Scientist: What surface does the binder cover on this target, a cysteine hydrolase?

The target sequence is MKKALIVIDVQNYFINEHTAHIPSRIAEYIGRNGSEYGAVLFTKFVNNEKSNFFLAHGWDKCTEPPETDIHPTLARLANNGNSHVFEKDTFSAFKNQRLVDVLRKKGINEIHLCGTDTEACVLSSAYDGFDLGFTVKVLTDLCGTMNGAEFQESAKKIIEWTFERPAANNARKTMP

The starting minibinder, 64 residues long, is NDFSYDFKNDAYTLKSEEPYRAFISALEDAVDEAESVGDEDSAEYFSSRKEAVERSLAEFLAEQ

Backbone model:
């Protein structure tokens, strides 16, 4: 089984008292487990005037450095010669077609997700990854949300119900 | 999302002193992390953000 780790939006803007521990936890995890992955990929949320965040909600944050920079603890891992960084202005990482193409070319059929925010970009990417035929695992201990414990626990319940069930993954085994 | 972190106001409206201090402490750690790898732009960002939260804390305390 060939798997990839996708580190979602762990950037300066998304750091607060609820997420500050996430960058180092992910760095430690990659140090211990990274060689078990066929790829370790990073996404980077970069907002702009054409995004639905701007157009529908008037939310104009996280448009440029240093807000958009990947957190310093992860920056060297993201810029490693075997790592890829994929920009998006959407919730789901899988709206970036180049990300999907890289996973397909590498023969990846299982994705592990971590990063921020648990209930937003992480959860939406988990559903899209599932709908695209990947086996999906969300590493909830490596996920955090700026919105605090109540949102984190709610997202974990949804994730565990949806992606910890064997039946949710069986369709992938019959896909080409 | 209108109900999270208060992205629209870029500030916390908090009921006690402790959350402000927790945020300040997290930002101090982020400054140290950025400095340890030589990322001056990120360190300056986190330091400036910390100063904004410190002002919010001072305003909160003044209204007690």
């Amino acid at each position: 089984m060939k798997k990839a780790l996708i580190v979602i939006d762990v950037q300066n803007y998304f750091i607060n008292e609820h997420t500050a521990h996430i960058p180092s936890r992910i760095a430690e995890y990659i140090g211990r487990n990274g060689s078990e992955y066929g790829a370790v990929l990073f996404t980077k949320f970069v907002n702009n005037e054409k995004s639905n965040f701007f157009l529908a909600h008037g939310w104009d944050k996280c448009t440029e450095p240093p807000e958009t920079d990947i957190h310093p603890t992860l920056a060297r891992l993201a810029n490693n010669g075997n790592s890829h960084v994929f920009e998006k202005d959407t919730f789901s990482a899988f709206k970036n077609q180049r990300l999907v193409d890289v996973l397909r070319k590498k023969g990846i059929n299982e994705i592990h997700l971590c990063g921020t925010d648990t209930e937003a970009c992480v959860l939406s990417s988990a559903y899209d990854g599932f709908d695209l035929g990947f086996t999906v695992k969300v590493l909830t201990d490596l996920c955090g949300t700026m919105n605090g414990a109540e949102f984190q626990e709610s997202a974990k319940k949804i994730i565990e119900w949806t992606f910890e069930r064997p039946a949710a993954n069986n369709a992938r085994k019959t896909m080409p | 999302n209108d109900f999270s972190y208060d992205f629209k106001n870029d500030a916390y409206t908090l009921k006690s002193e402790e959350p402000y201090r927790a945020f300040i402490s997290a930002l101090e750690d982020a400054v140290d992390e950025a400095e340890s790898v030589g990322d001056e732009d990120s360190a300056e960002y986190f330091s400036s953000r910390k100063e904004a939260v410190e002002r919010s804390l001072a305003e909160f305390l003044a209204e007690q």

Colleague: Its two helices lie across a mostly polar patch, from target N12 to E17 and from P66 to P72. Every structure and outcome here comes from prediction, so real binding may differ.

Scientist: What does the binder mutant D2N/F7E/D41K do?

Colleague: It ranks worse than the start, which remains the running best. Binder F7 loses its contact with target W59, and the pose shifts. Position 2 has no lasting contact either way, and position 41 still only grazes target P66.

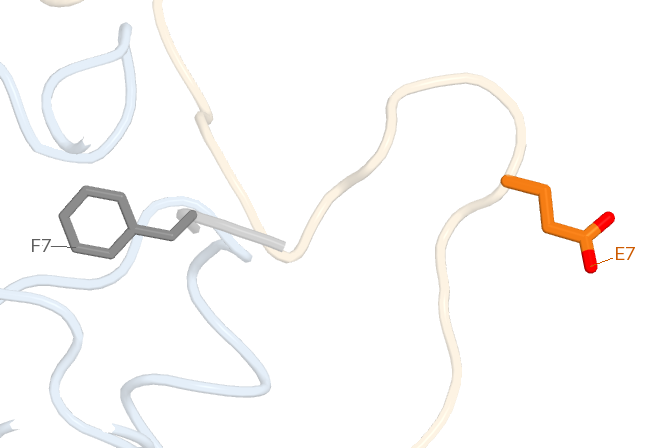
F7E, with the old binder overlaid on the new pose and no target residue near enough to draw; close-ups show old side chains gray, new ones orange and target residues blue. In every panel, a dashed line is a polar contact in that particular model; a bond that most other predictions lack is treated as absent in the text.

Scientist: And Y5F/A22G/S42V?

Colleague: Computed binding drops sharply, and the binder has no reliable placement. Binder A22 rested against target E17, while S42 hydrogen-bonded to target N12. Valine cannot make that bond, and glycine may loosen the first helix.

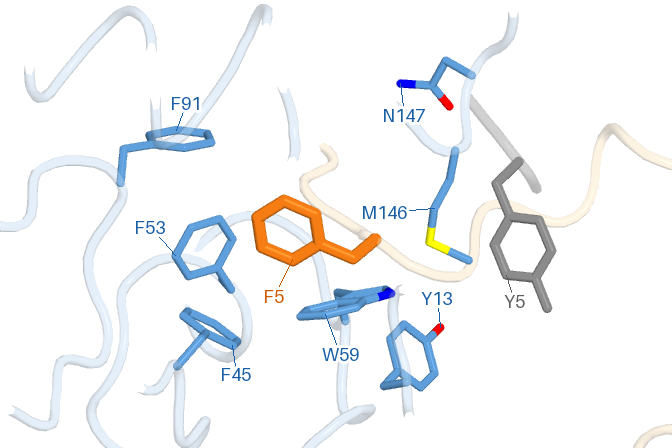
Y5F overlaid on the earlier pose, near target Y13, W59 and N147.

Scientist: What about Y5Q/Y45D?

Colleague: That scores far below the start, with an uncertain pose. Binder Y5 was peripheral, but Y45 covered target N12, P66 and E67. Aspartate would remove that broad ring and put negative charge near E67, a plausible double penalty.

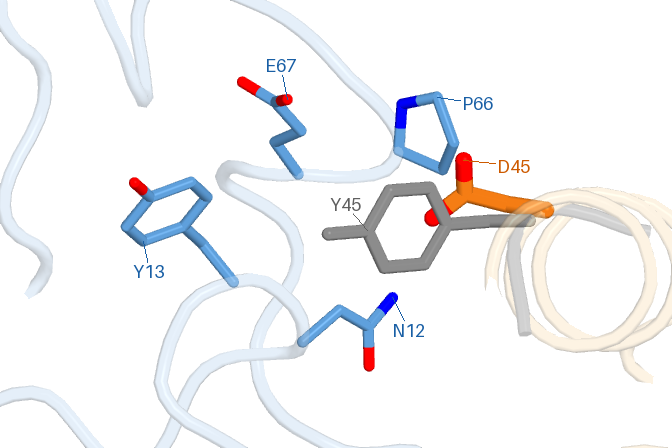
Y45D overlaid on the earlier pose, with target N12, Y13, P66 and E67.

Scientist: How does Y5E/A26G fare?

Colleague: The modelled interface deteriorates badly, leaving no dependable pose. Binder Y5 only brushed target Y13 and N147, while A26 lay against target E17. Glycine removes that methyl and favors helices less, though I cannot separate the mutations.

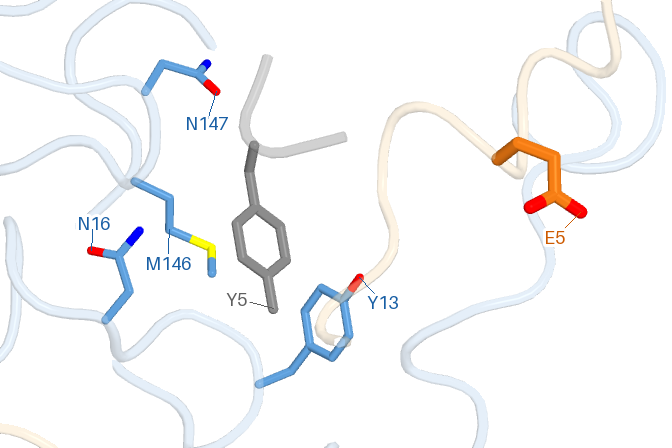
Y5E overlaid on the earlier pose, near target Y13, N16, M146 and N147.

Scientist: What happens with D2N/V37L/R49K?

Colleague: It is predicted to bind more weakly. Binder R49 hydrogen-bonded to the backbone of target Y13, whereas lysine reaches that of N12 and I15. As the pose shifts, binder position 37 leaves target P72, A26 leaves E17, and E33 leaves H71.

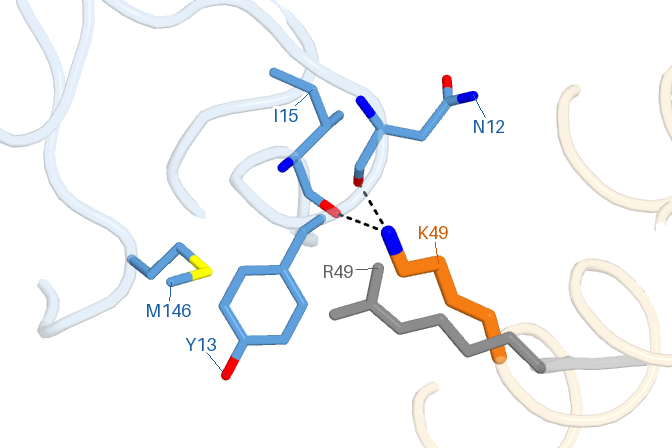
R49K beside target N12, Y13, I15 and M146.

Scientist: And F23W/E33I/F46M?

Colleague: This mutant ranks far worse, and its placement is unclear. Binder F23 lay on target N16 and E17, F46 on N12, I15 and P72, and E33 hydrogen-bonded to H71. Enlarging one ring and removing the other may spoil the fit.

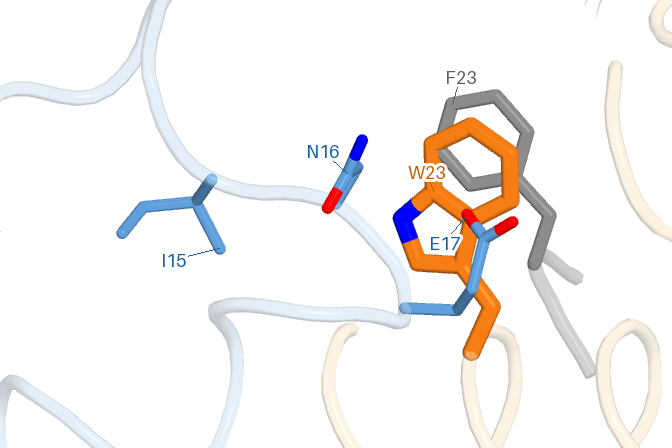
F23W with target I15, N16 and E17.

Scientist: What does A26H/A34W give?

Colleague: Computed binding goes down steeply, with no settled pose. These binder alanines sat against target E17 and P72, respectively, probably leaving little room for rings.

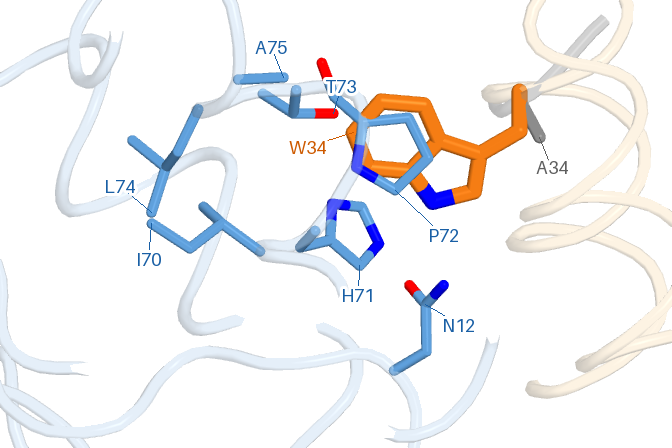
A34W overlaid on the earlier pose, near target H71, P72 and A75.

Scientist: How about D10L/E33S?

Colleague: It scores below the start, and the pose is doubtful. Binder D10 only skimmed target Y13 and K61. Serine is probably too short to keep E33's bond to target H71, but that need not be the cause.

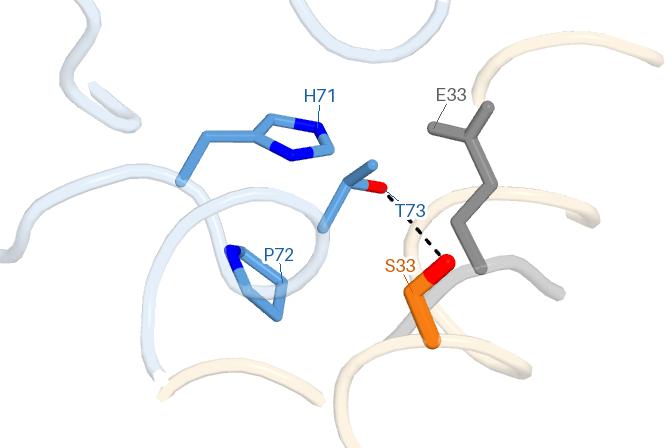
E33S beside target H71, P72 and T73.

Scientist: And A26S/E33D/F46Y?

Colleague: It is predicted to bind much more weakly, without a trustworthy pose. Aspartate shortens the reach toward target H71. The new hydroxyls, near target E17 and I15 respectively, could be costly if buried without partners.

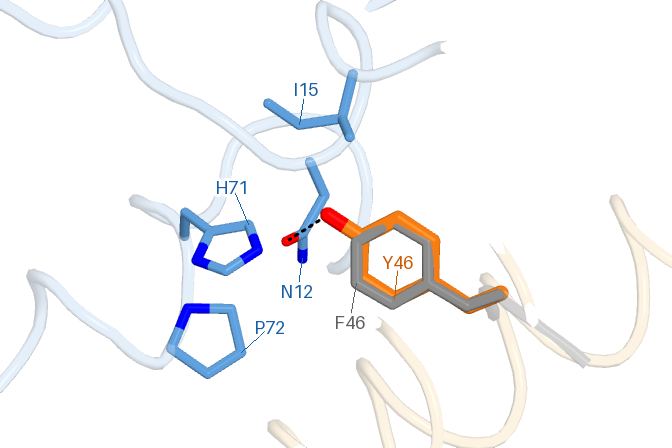
F46Y with target N12, I15, H71 and P72.

Scientist: What comes of F7E/E33A/V37L?

Colleague: The modelled interface improves greatly, making this the running best. Binder position 33 trades its bond to target H71 for contact with P72, and L37 reaches both P72 and R76. Nonpolar side chains plausibly suit the proline ring.

The pose shifts too. Binder S4 now hydrogen-bonds to target E17, L14 rests against E17, and F23 gains A20. Binder A22 and A26 leave target E17, D39 leaves P72, and position 7 leaves W59. F7E and V37L each appeared in a weaker mutant, so E33A or the combination may matter, but nothing isolates it.

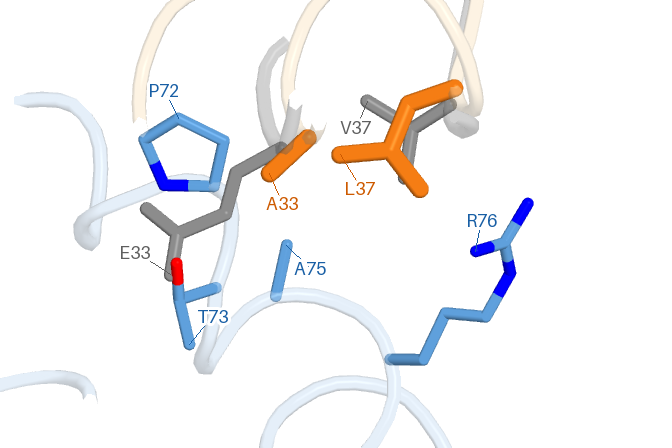
E33A and V37L, with the old binder overlaid on the new pose, beside target P72, T73, A75 and R76.

Scientist: Building on that, what about D2N/L14M/S42W?

Colleague: It scores far below the running best and cannot be placed reliably. Binder D2 was marginal, L14 touched target E17, and S42 bonded to target N12. Tryptophan may be too bulky for the serine's spot.

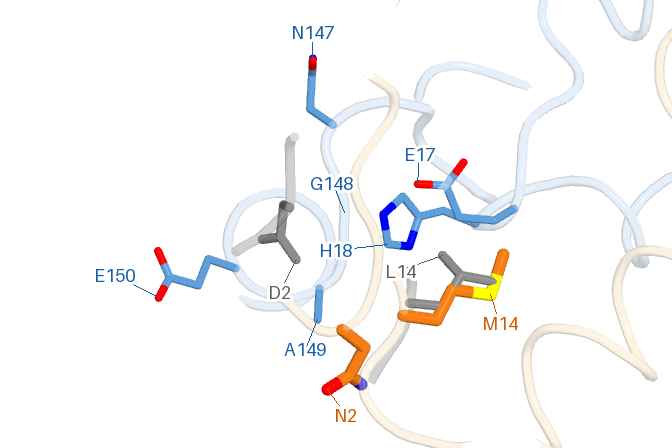
D2N and L14M overlaid on the earlier pose, near target E17, H18 and N147.

Scientist: And D2E/F23Q/A34S?

Colleague: Computed binding falls a long way, and the pose becomes uncertain. Binder F23 spanned target N16, E17 and A20, and A34 met target P72. Polar replacements probably cover both spots less well.

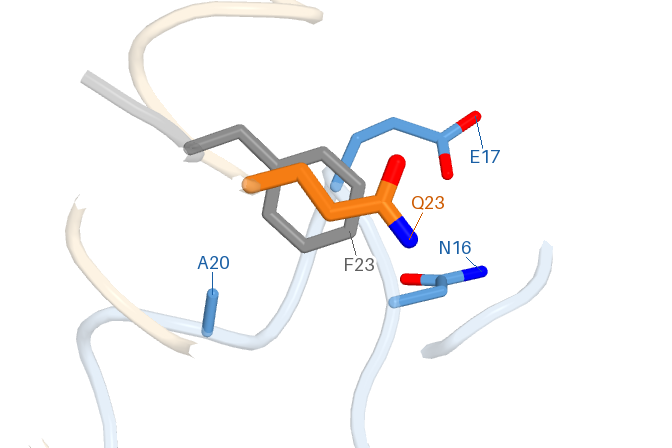
F23Q overlaid on the earlier pose, with target N16, E17 and A20.

Scientist: How does A30L/A33M/D39K compare?

Colleague: It ranks much worse, with no convincing placement. Lysine should relieve repulsion between binder D39 and target D69. However, binder A30 was at the edge of target H71 and P72, and A33 touched P72, so larger residues may crowd them.

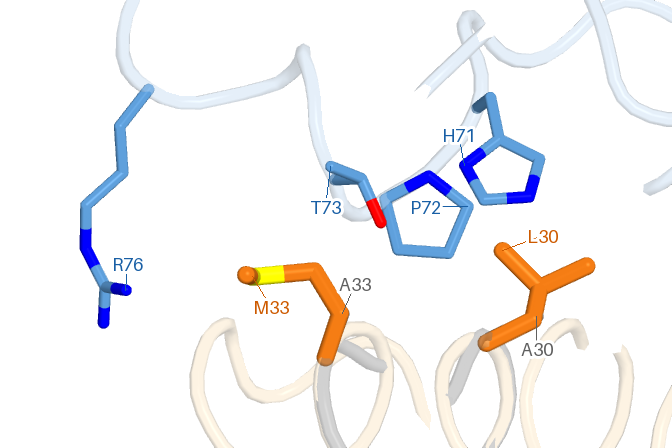
A33M and A30L overlaid on the earlier pose, near target H71, P72, T73 and R76.

Scientist: What does S42T/A43V do?

Colleague: It is predicted to bind more tightly and becomes the running best. Binder position 42 gives up its bond to target N12 and settles against P72, perhaps through threonine's extra methyl. Position 43 has no lasting target contact either way, though valine could help indirectly.

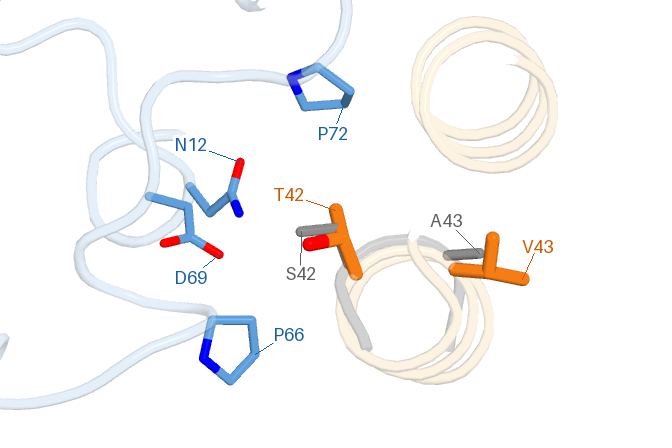
S42T and A43V with target N12, P66, D69 and P72.

Scientist: With those kept, how is N1M/S36E/D41S?

Colleague: The modelled interface deteriorates. Binder S36 hydrogen-bonded to target R76 through side chain and backbone, while glutamate hardly reaches it despite the opposite charge. Binder S4 and L14 also lose target E17, although R49 gains a bond to the backbone of target I15. Positions 1 and 41 had only glancing contacts.

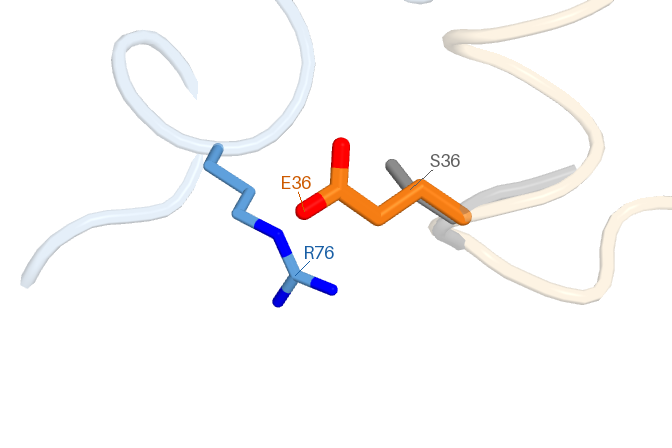
S36E beside target R76.

Scientist: And Y12L/A30L/L37Y?

Colleague: That scores well below the running best, with an unreliable pose. Binder Y12 only brushed target E17, but L37 fitted against target P72 and R76. Tyrosine there, or leucine at 30, may be too large.

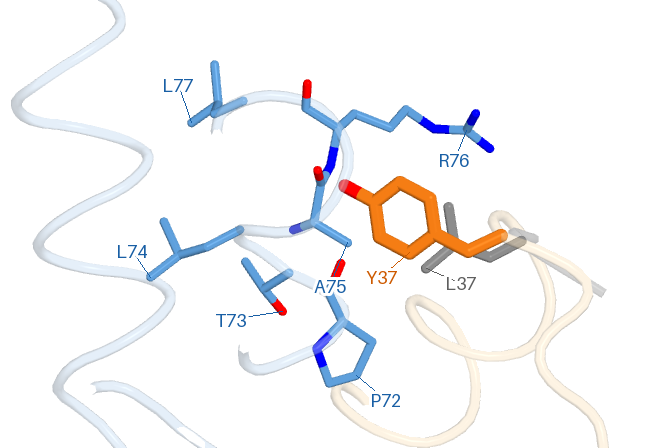
L37Y overlaid on the earlier pose, near target P72, A75 and R76.

Scientist: What about T13S/A30L?

Colleague: Computed binding again goes down sharply, and no pose is dependable. Binder T13 had no lasting target contact, so suspicion falls on A30L crowding target H71 and P72. Every mutant carrying it fares poorly, though it never appears alone.

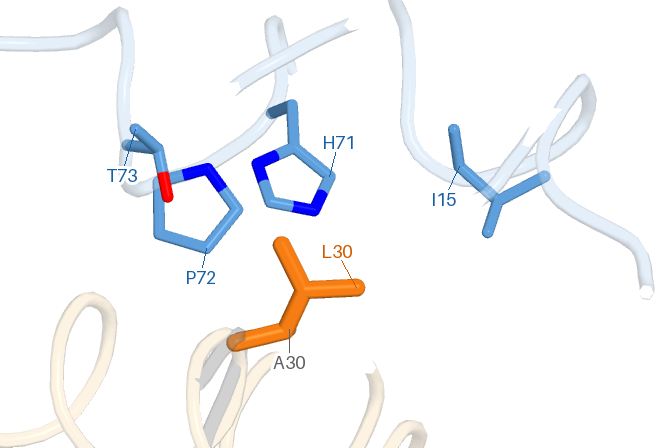
A30L overlaid on the earlier pose, with target I15, H71, P72 and T73.

Scientist: How does Y12V/L37M turn out?

Colleague: It ranks far worse. Binder M37 keeps target P72 but swaps R76 for A75. Binder V12 now rests on target E17, while S4 and L14 lose it, and R49 bonds to the backbone of target I15. These exchanges do not clearly explain so large a drop.

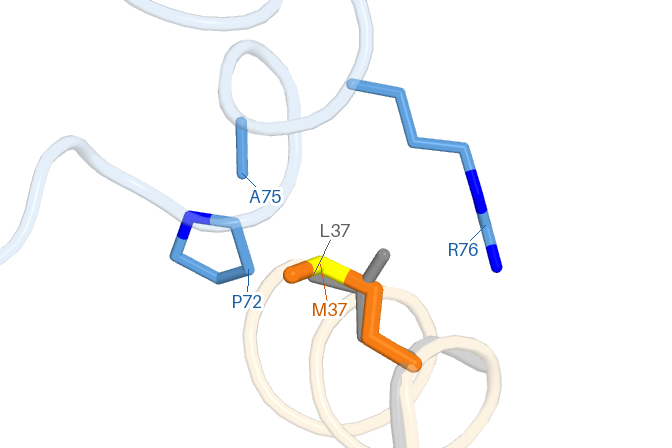
L37M with target P72, A75 and R76.

Scientist: And D2E/S4N/A33K?

Colleague: It is predicted to bind far more weakly. The pose shifts, binder position 4 loses its bond to target E17, L14 leaves E17, and position 33 leaves P72. Position 2 no longer sits near E17's like charge, but any relief seems outweighed.

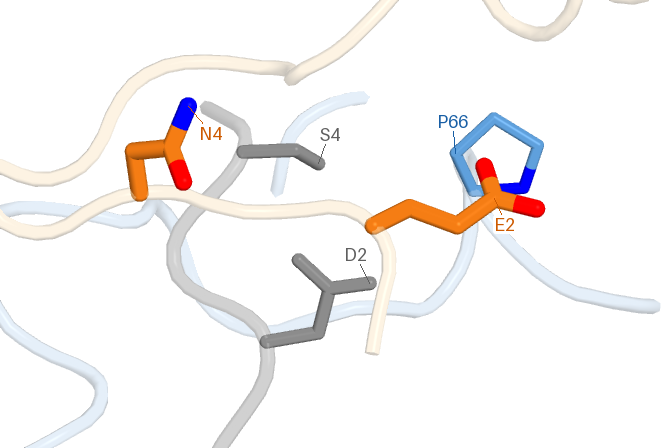
D2E and S4N, with the old binder overlaid on the new pose, and target P66.

Scientist: Which design comes out on top?

Colleague: The one carrying F7E/E33A/V37L/S42T/A43V. It scores far above the start, with a confidently predicted interface.

Its sequence is NDFSYDEKNDAYTLKSEEPYRAFISALEDAVDAAESLGDEDTVEYFSSRKEAVERSLAEFLAEQ

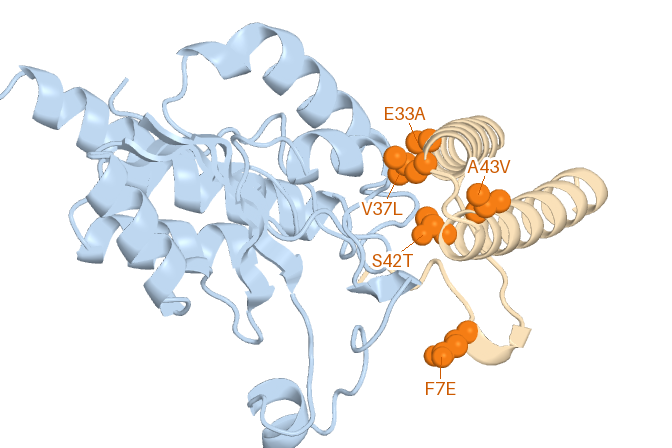
The final complex, with the target pale blue, the binder pale orange and side chains that differ from the start as orange spheres.

Scientist: So what does this target want from a binder?

Colleague: The predictions favor a snug, largely nonpolar surround for target P72, made of binder A33, A34, L37, T42 and F46. They favor aromatic rings at binder 23, over target N16, E17 and A20, and at 45, over N12, P66 and E67. Small serines at binder 4 and 36 supply hydrogen bonds to target E17 and R76, with binder L14 also against E17.

They disfavor bulk at binder 26, 30 and 34, glycine in the first helix, and polar replacements for the rings. Binder D2 and D39 still sit near like charges on target E17 and D69, yet no mutant changing them ranks better. Because the mutations always come in groups, each preference for a single position remains an inference.